Sequence Determinants of an Antibody Interface with a Putative TonB Box-Like Protein

The target is a putative TonB box-like protein.

Target sequence: MFYRHYKGNDYYVLGVVKQGVNPEKAKGYLSATHTETGHVQPVFLYENGFHANIDDSLILYIDTQGNYWLRPEEMFFEYVEVDGQSVRRFTPFNPRTMGGN

Starting antibody Fv, with heavy (HC) and light (LC) chains each numbered sequentially: VH: EVQLVESGPALVKPTQTLTLTCSFSGFSLNTSKVRLSWIRQPPGKALEWLALIFYYSGSDYITYSSSLKTRLTISKDTSKSQVVLTMTNMDPVDTATYYCARTNSEDSGDYAALDLWGRGTLVTVSS VL: QPVLTQPPSASGTPGQRVTISCSGSSSNLGKWDASWYQQVPGTAPKLLIYGDNKRPSGVPDRFSGSKSATSASLAISGLQSEDEADYYCAARASSGGAQIVFGGGTKLTVL

Folding the sequences together gives this model.
């Protein structure tokens, strides 16, 4: 699903990353950067989802430059105050109706 | 009254340990939105970032400049509203104005958006 | 050496538009937002631009920022004599956690 950050940049959410890695189920991996710690870590691709060695609920998403990101789920969906207004940190959009803003 | 004030010695001899204190007021470090850095600037030279401390998910996270990490220690004392930087084995090339500075942002991409700076404190390392 | 590369100097005459470049890499400006600082000699730096192109309250709109790929640019339109200062770009870097990197600075002279 496509999301627009309140600063105007666009992202695509791949899904929620689940705790625990079972090597028999992993079909590959990607490297993602944790927005809060700056650490780069593997995210393993399963048939029906994403798994990593994590201790927090994280949203996996990609930017327009091909970088993969991990952000705490609560933080991804929260409202933030910008210029005295409460706005979503990430607002979902449909690129067909938004004209690819 | 949101403020940062650096304090410490103006003169340090080579090989001594420098201890600098950043006293802050009007905000808290117990939020992931606020990050505190130390930066230095030798006379007539560029800004150089030294260290960062911030709170995230029940823990403090600390990052040091990779070239200086063996000489630096940063800590905080929330009861005193202070952050302390220690730099070992001082050398004349470490002569600089030392700043503490804050990021206060909802966005983790803004670590380098230092919206509040102290006035700085000049530290001279003289043989 | 600074991780972000800026020209060491720039100049313009009052009323002109001047740009200052900042060249980085995929590990800094390619992932993280650019910030810009103005430093008048003898004073602490002042934040001019954050989030690639946002101005803090109190910064005139003749200062503008942009970023494309791994390069950032500061533009000053309607140049004034008080704009004579040093200008620094900065960004977060993805090595060893939450690093901050600065450019080498640009001395702007108003002719």

All structures and binding effects described here are predicted by computation, not measured.

1. The HC Y56G variant scores below the parent sequence. HC Tyr56 lies in CDR-H2, against target residues His34, Glu36, Thr37 and Pro72. With glycine, the model finds no reliable binding mode. Removing the ring probably takes away a broad contact surface and leaves the loop more flexible.

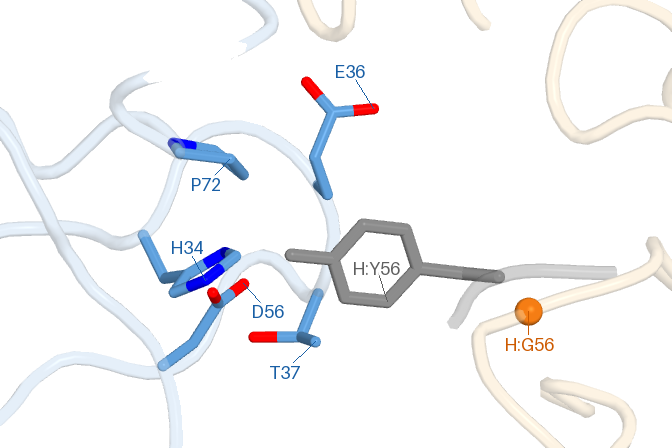
HC Y56G, laid onto the parent's pose near target His34, Glu36, Thr37 and Pro72, with the old side chain gray, the new residue orange and the target blue. In every panel, a dashed line is a polar contact in that particular model; some don't hold up in repeat predictions, and the text doesn't count them.

2. With LC D33L, the modelled interface deteriorates. In CDR-L1, LC Asp33 forms a salt bridge with target Lys7, whereas the leucine variant cannot be placed with confidence. Leucine is of similar size but uncharged, which suggests that the charge pairing matters.

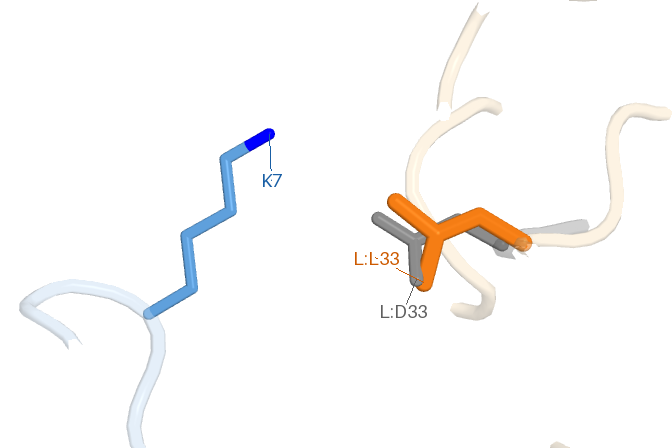
LC D33L beside target Lys7.

3. LC R92F outperforms the parent sequence in silico and replaces it. The CDR-L3 arginine donates a hydrogen bond to the backbone of target Thr35, while phenylalanine makes no persistent contact. Nearby, HC Arg35 gains a hydrogen bond to the target Glu36 backbone and LC Trp32 meets target Gly38, although HC Ser108 and HC Tyr111 lose hydrogen bonds to Glu36. The benefit may be indirect, arising from how the neighbouring residues settle.

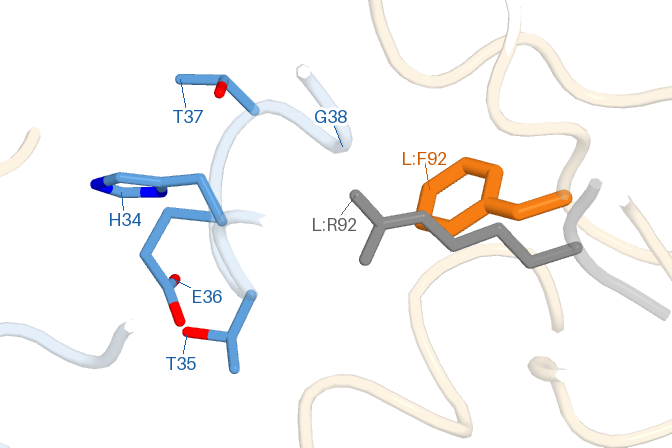
LC R92F with the target segment from His34 to Gly38.

4. HC Y111R scores about level with the parent sequence and is not retained. In the current parent, HC Tyr111 of CDR-H3 rests against target Glu36 and hydrogen-bonds to it. Arginine forms a salt bridge with the same residue, apparently exchanging one suitable interaction for another of similar value.

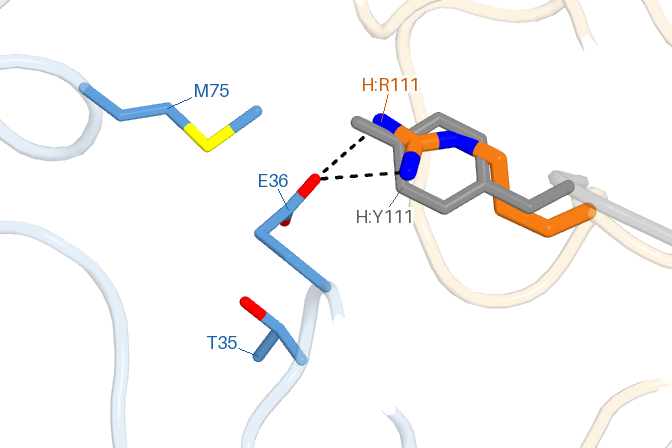
HC Y111R near target Thr35, Glu36 and Met75.

5. The LC K31D variant is less likely to bind, by the model. LC Lys31 in CDR-L1 hydrogen-bonds to target Thr33 and lies along Asn67 and Trp69. Aspartate keeps only the Trp69 contact, and the backbone of LC Gly30 loses its hydrogen bond to target Asn67. Shorter reach and reversed charge could both contribute.

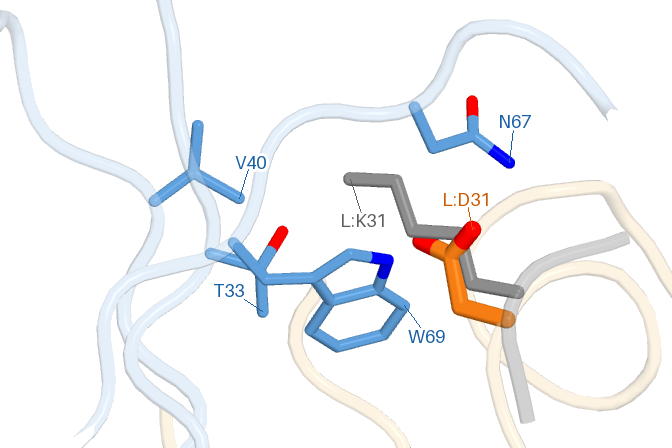
LC K31D among target Thr33, Val40, Asn67 and Trp69.

6. The modelled interface improves with LC Q99R, which joins LC R92F in the parent sequence. The CDR-L3 glutamine has no lasting contact, and arginine only grazes target Thr37. However, LC Phe92 now meets Thr37, LC Ser94 hydrogen-bonds to the target Gly38 backbone, and HC Tyr56 reaches target Met75. These gains may reflect a better-seated CDR-L3, outweighing losses that include backbone hydrogen bonds from LC Gly30 to target Asn67 and from LC Ala98 to target Thr37.

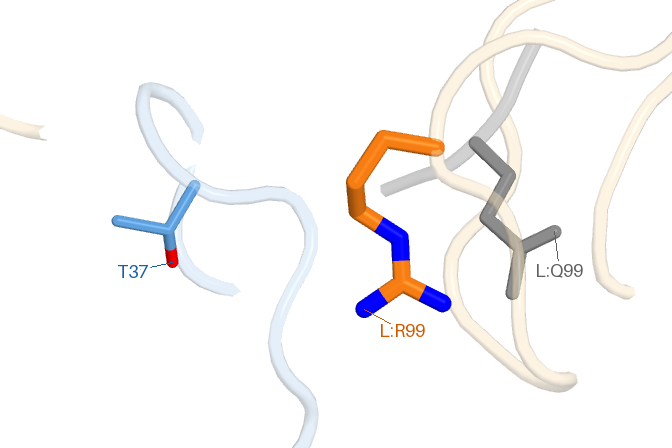
LC Q99R beside target Thr37.

7. LC W32N scores far below the parent sequence. The indole of LC Trp32 in CDR-L1 covers target Thr33, Thr35, Gly38 and Trp69. No dependable complex emerges with asparagine, whose small polar side chain presumably cannot span this patch.

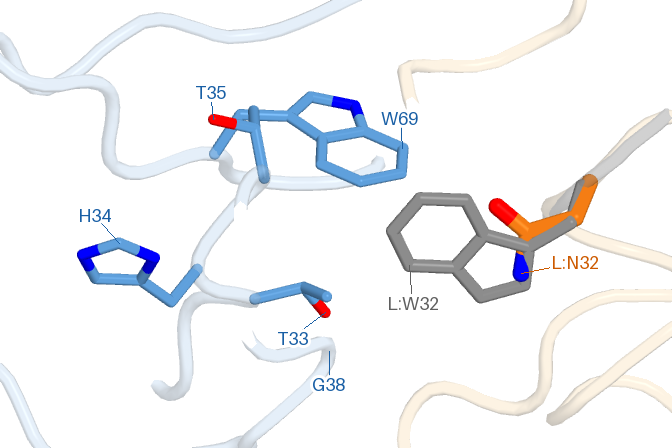
LC W32N, laid onto the parent's pose near target Thr33, Thr35, Gly38 and Trp69.

8. LC D33Y underperforms severely in silico. The salt bridge to target Lys7 gives way to marginal contacts with Lys7 and Asn9, the antibody shifts, and HC Glu106 leaves target Val80. Like leucine, tyrosine lacks the negative charge, and its bulk may add to the disruption.

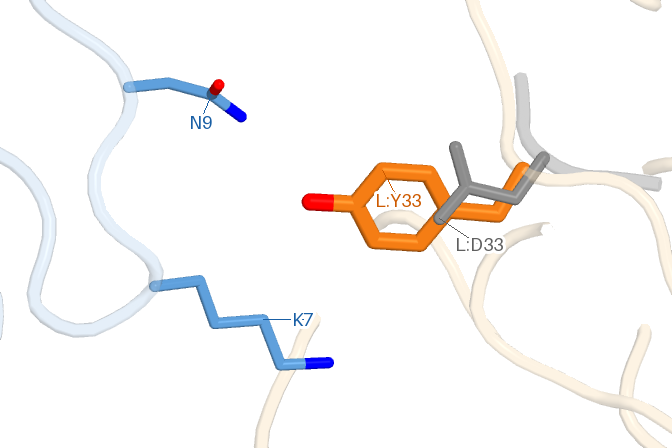
LC D33Y near target Lys7 and Asn9.

9. With HC R35H, the modelled interface deteriorates sharply. HC Arg35 in CDR-H1 holds target Glu36 through a salt bridge and a hydrogen bond to its backbone. Histidine, shorter and mostly neutral, scarcely reaches it. Contacts of HC Ser108 with target Arg71 and of LC Phe92 with target Thr37 also disappear, suggesting that the arginine anchors the surrounding region.

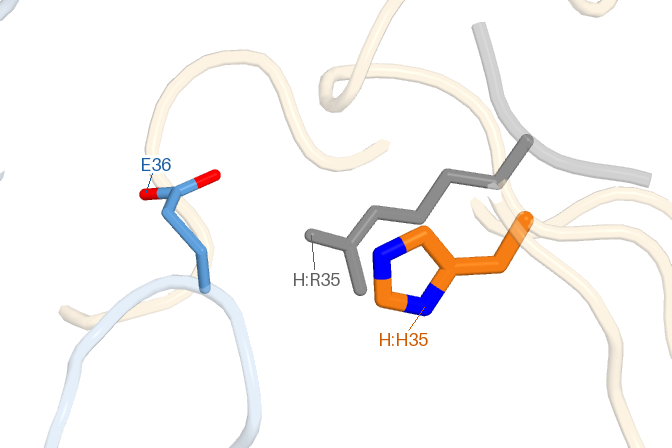
HC R35H beside target Glu36.

10. The HC Y56E variant is much less likely to bind, by the model. In this parent, the tyrosine lies against target Pro72 and Met75, while glutamate yields no trustworthy placement. As with glycine, the aromatic surface is gone, and a negative charge may also be unwelcome near target Asp56 and Glu74.

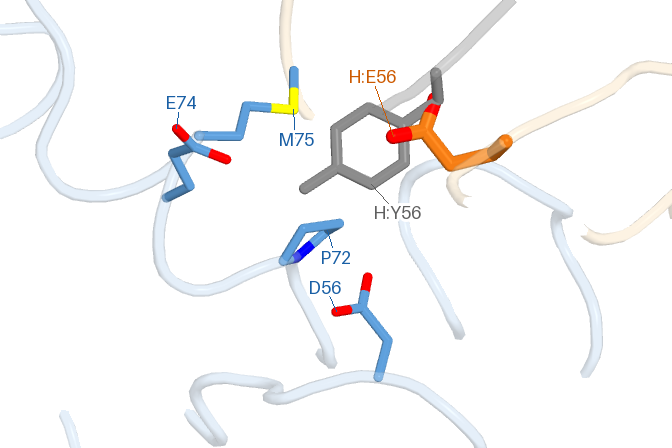
HC Y56E near target Asp56, Pro72, Glu74 and Met75.

11. LC W32Y scores far below the parent sequence. The tryptophan's contacts with target Thr33, Thr35, Gly38 and Trp69 give way to an uncertain binding mode. Aromatic character alone thus appears insufficient, and the size and shape of the indole probably matter.

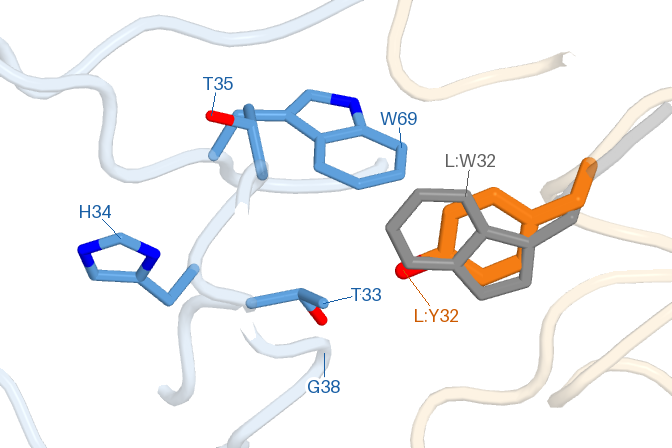
LC W32Y near target Thr33, Thr35, Gly38 and Trp69.

12. LC W32Q underperforms by a wide margin in silico. Glutamine makes no sustained contact in place of the tryptophan, and the antibody moves. HC Ser32 and HC Lys33 pick up target Glu36 and Glu78, respectively, but the salt bridge from HC Arg35 to target Glu36 breaks, and contacts with target Met75 and Val80 are lost. The indole seems to help orient the whole antibody.

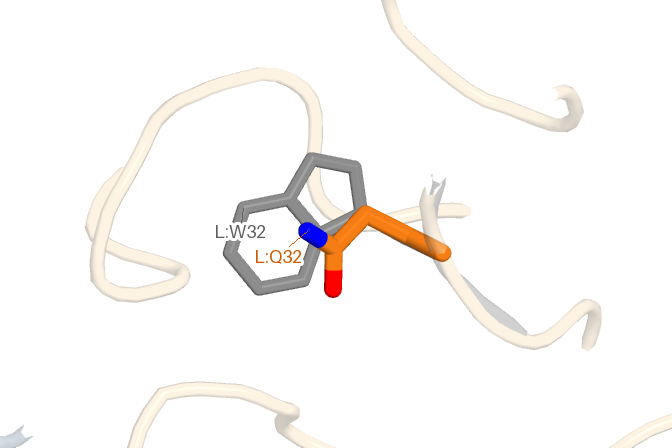
LC W32Q, with the parent laid onto the variant's pose and no target residue close enough to draw.

13. LC S94G scores about the same as the parent sequence, which is kept. Glycine loses the CDR-L3 serine's hydrogen bond to the target Gly38 backbone, and the antibody repositions. HC Tyr56 trades target Met75 for His34, Glu36 and Thr37, while HC Glu106 loses target Val80 and its salt bridge to Arg89. These changes may roughly cancel.

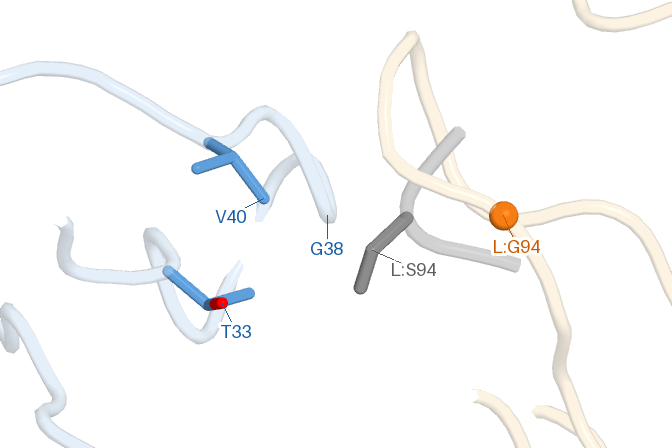
LC S94G near target Thr33, Gly38 and Val40.

14. The HC Y61S variant is more likely to bind, by the model, and becomes the parent sequence. This CDR-H2 tyrosine touches target Thr37 in the starting design, but by now neither it nor serine holds a steady contact. HC Ser32 gains a hydrogen bond to target Glu36, and HC Lys33 a salt bridge to target Glu78, though it also approaches the like-charged Arg89. HC Tyr56 leaves target Met75. Removing the bulky ring may let the heavy-chain loops settle more favorably.

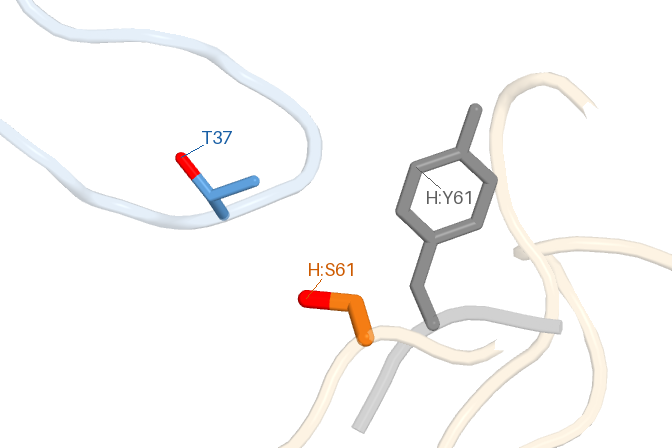
HC Y61S near target Thr37.

15. HC A113R leaves the modelled interface about as good as before and is not carried forward. Neither alanine nor arginine engages the target from this CDR-H3 position. A new contact between HC Tyr56 and target Asp56 may offset HC Glu106 losing target Val80 and its salt bridge to Arg89.

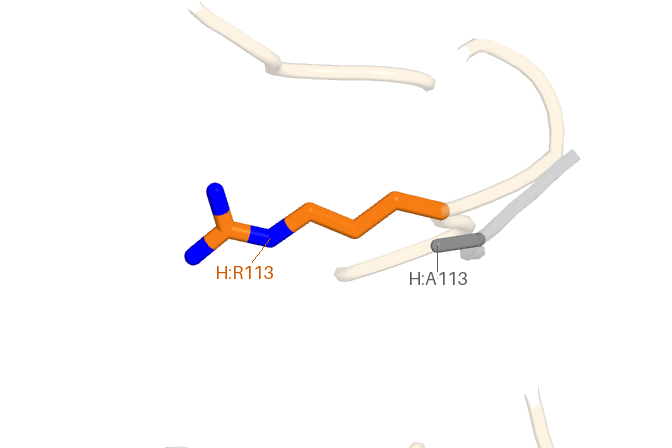
HC A113R, with no target residue close enough to draw.

16. LC D52N performs on a par with the parent sequence in silico and is not adopted. Neither side chain at this CDR-L2 position has a stable target contact. LC Lys54 no longer sits close to the like-charged target Lys7, but this brings no evident benefit.

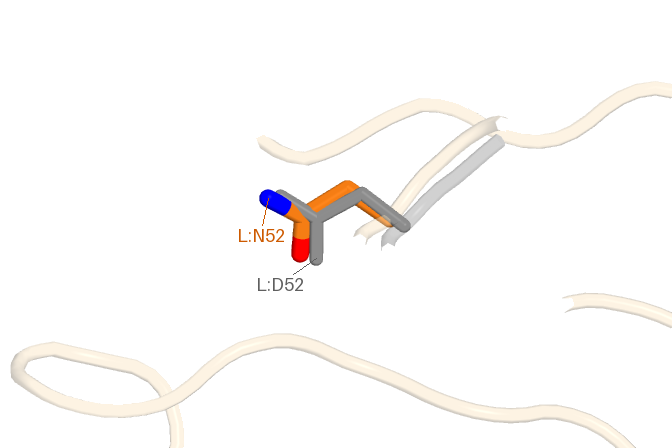
LC D52N, with no target residue close enough to draw.

17. HC N104Y scores far below the parent sequence. Neither residue contacts the target consistently, yet CDR-H3 interactions rearrange. HC Asp107 gains target His5 and Arg71, and HC Asp110 pairs with target Lys7, while HC Ser32 and HC Ser108 lose hydrogen bonds to target Glu36. The contacts do not readily explain so large a drop, although tyrosine might distort the loop.

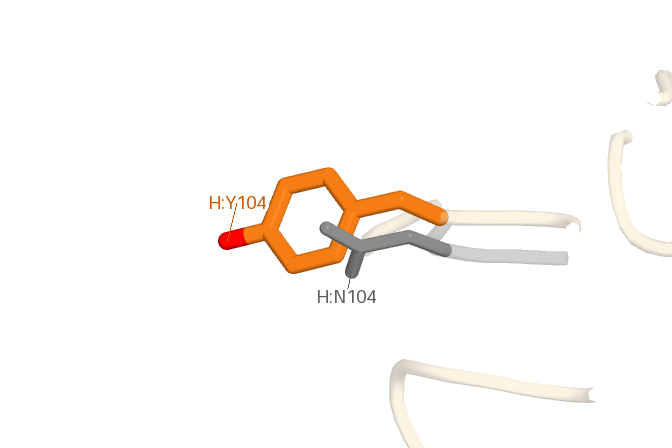
HC N104Y, with no target residue close enough to draw.

The best design combines LC R92F/Q99R with HC Y61S. It scores far above the starting design, and its interface is predicted with confidence.

Final sequence: VH: EVQLVESGPALVKPTQTLTLTCSFSGFSLNTSKVRLSWIRQPPGKALEWLALIFYYSGSDSITYSSSLKTRLTISKDTSKSQVVLTMTNMDPVDTATYYCARTNSEDSGDYAALDLWGRGTLVTVSS VL: QPVLTQPPSASGTPGQRVTISCSGSSSNLGKWDASWYQQVPGTAPKLLIYGDNKRPSGVPDRFSGSKSATSASLAISGLQSEDEADYYCAAFASSGGARIVFGGGTKLTVL

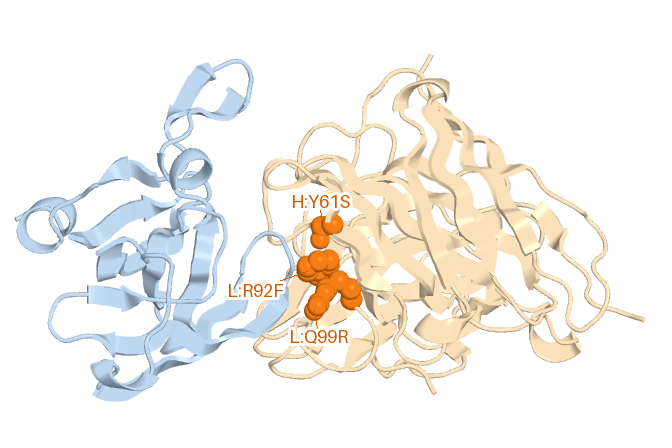
The final complex, with the target pale blue, the antibody pale orange and the side chains that differ from the start as orange spheres.

The predictions favor a binder that surrounds the target segment from Thr33 to Gly38. Target Glu36 calls for a long, positive side chain at HC Arg35, supported by hydrogen bonds from HC Ser32, HC Ser108 and HC Tyr111, the last replaceable by arginine. Aromatic surfaces flank it: HC Tyr56 against target His34 and Pro72, and LC Trp32 across target Thr33, Thr35, Gly38 and Trp69. LC Lys31 adds a long hydrogen-bond donor for target Thr33. Target Lys7 is best met by negative charge, from LC Asp33 alongside HC Asp107. Salt bridges from HC Lys33 to target Glu78 and from HC Glu106 to target Arg89 extend the interface, though the latter can be lost at little predicted net cost.

At the margins, the model prefers a small serine at HC position 61, with phenylalanine and arginine at LC positions 92 and 99, both of which finally contact target Thr37 and Gly38. It disfavors replacing LC Trp32, even with tyrosine, removing the ring of HC Tyr56, losing the charge of HC Arg35 or LC Asp33, reversing that of LC Lys31, and introducing a bulky tyrosine at HC position 104.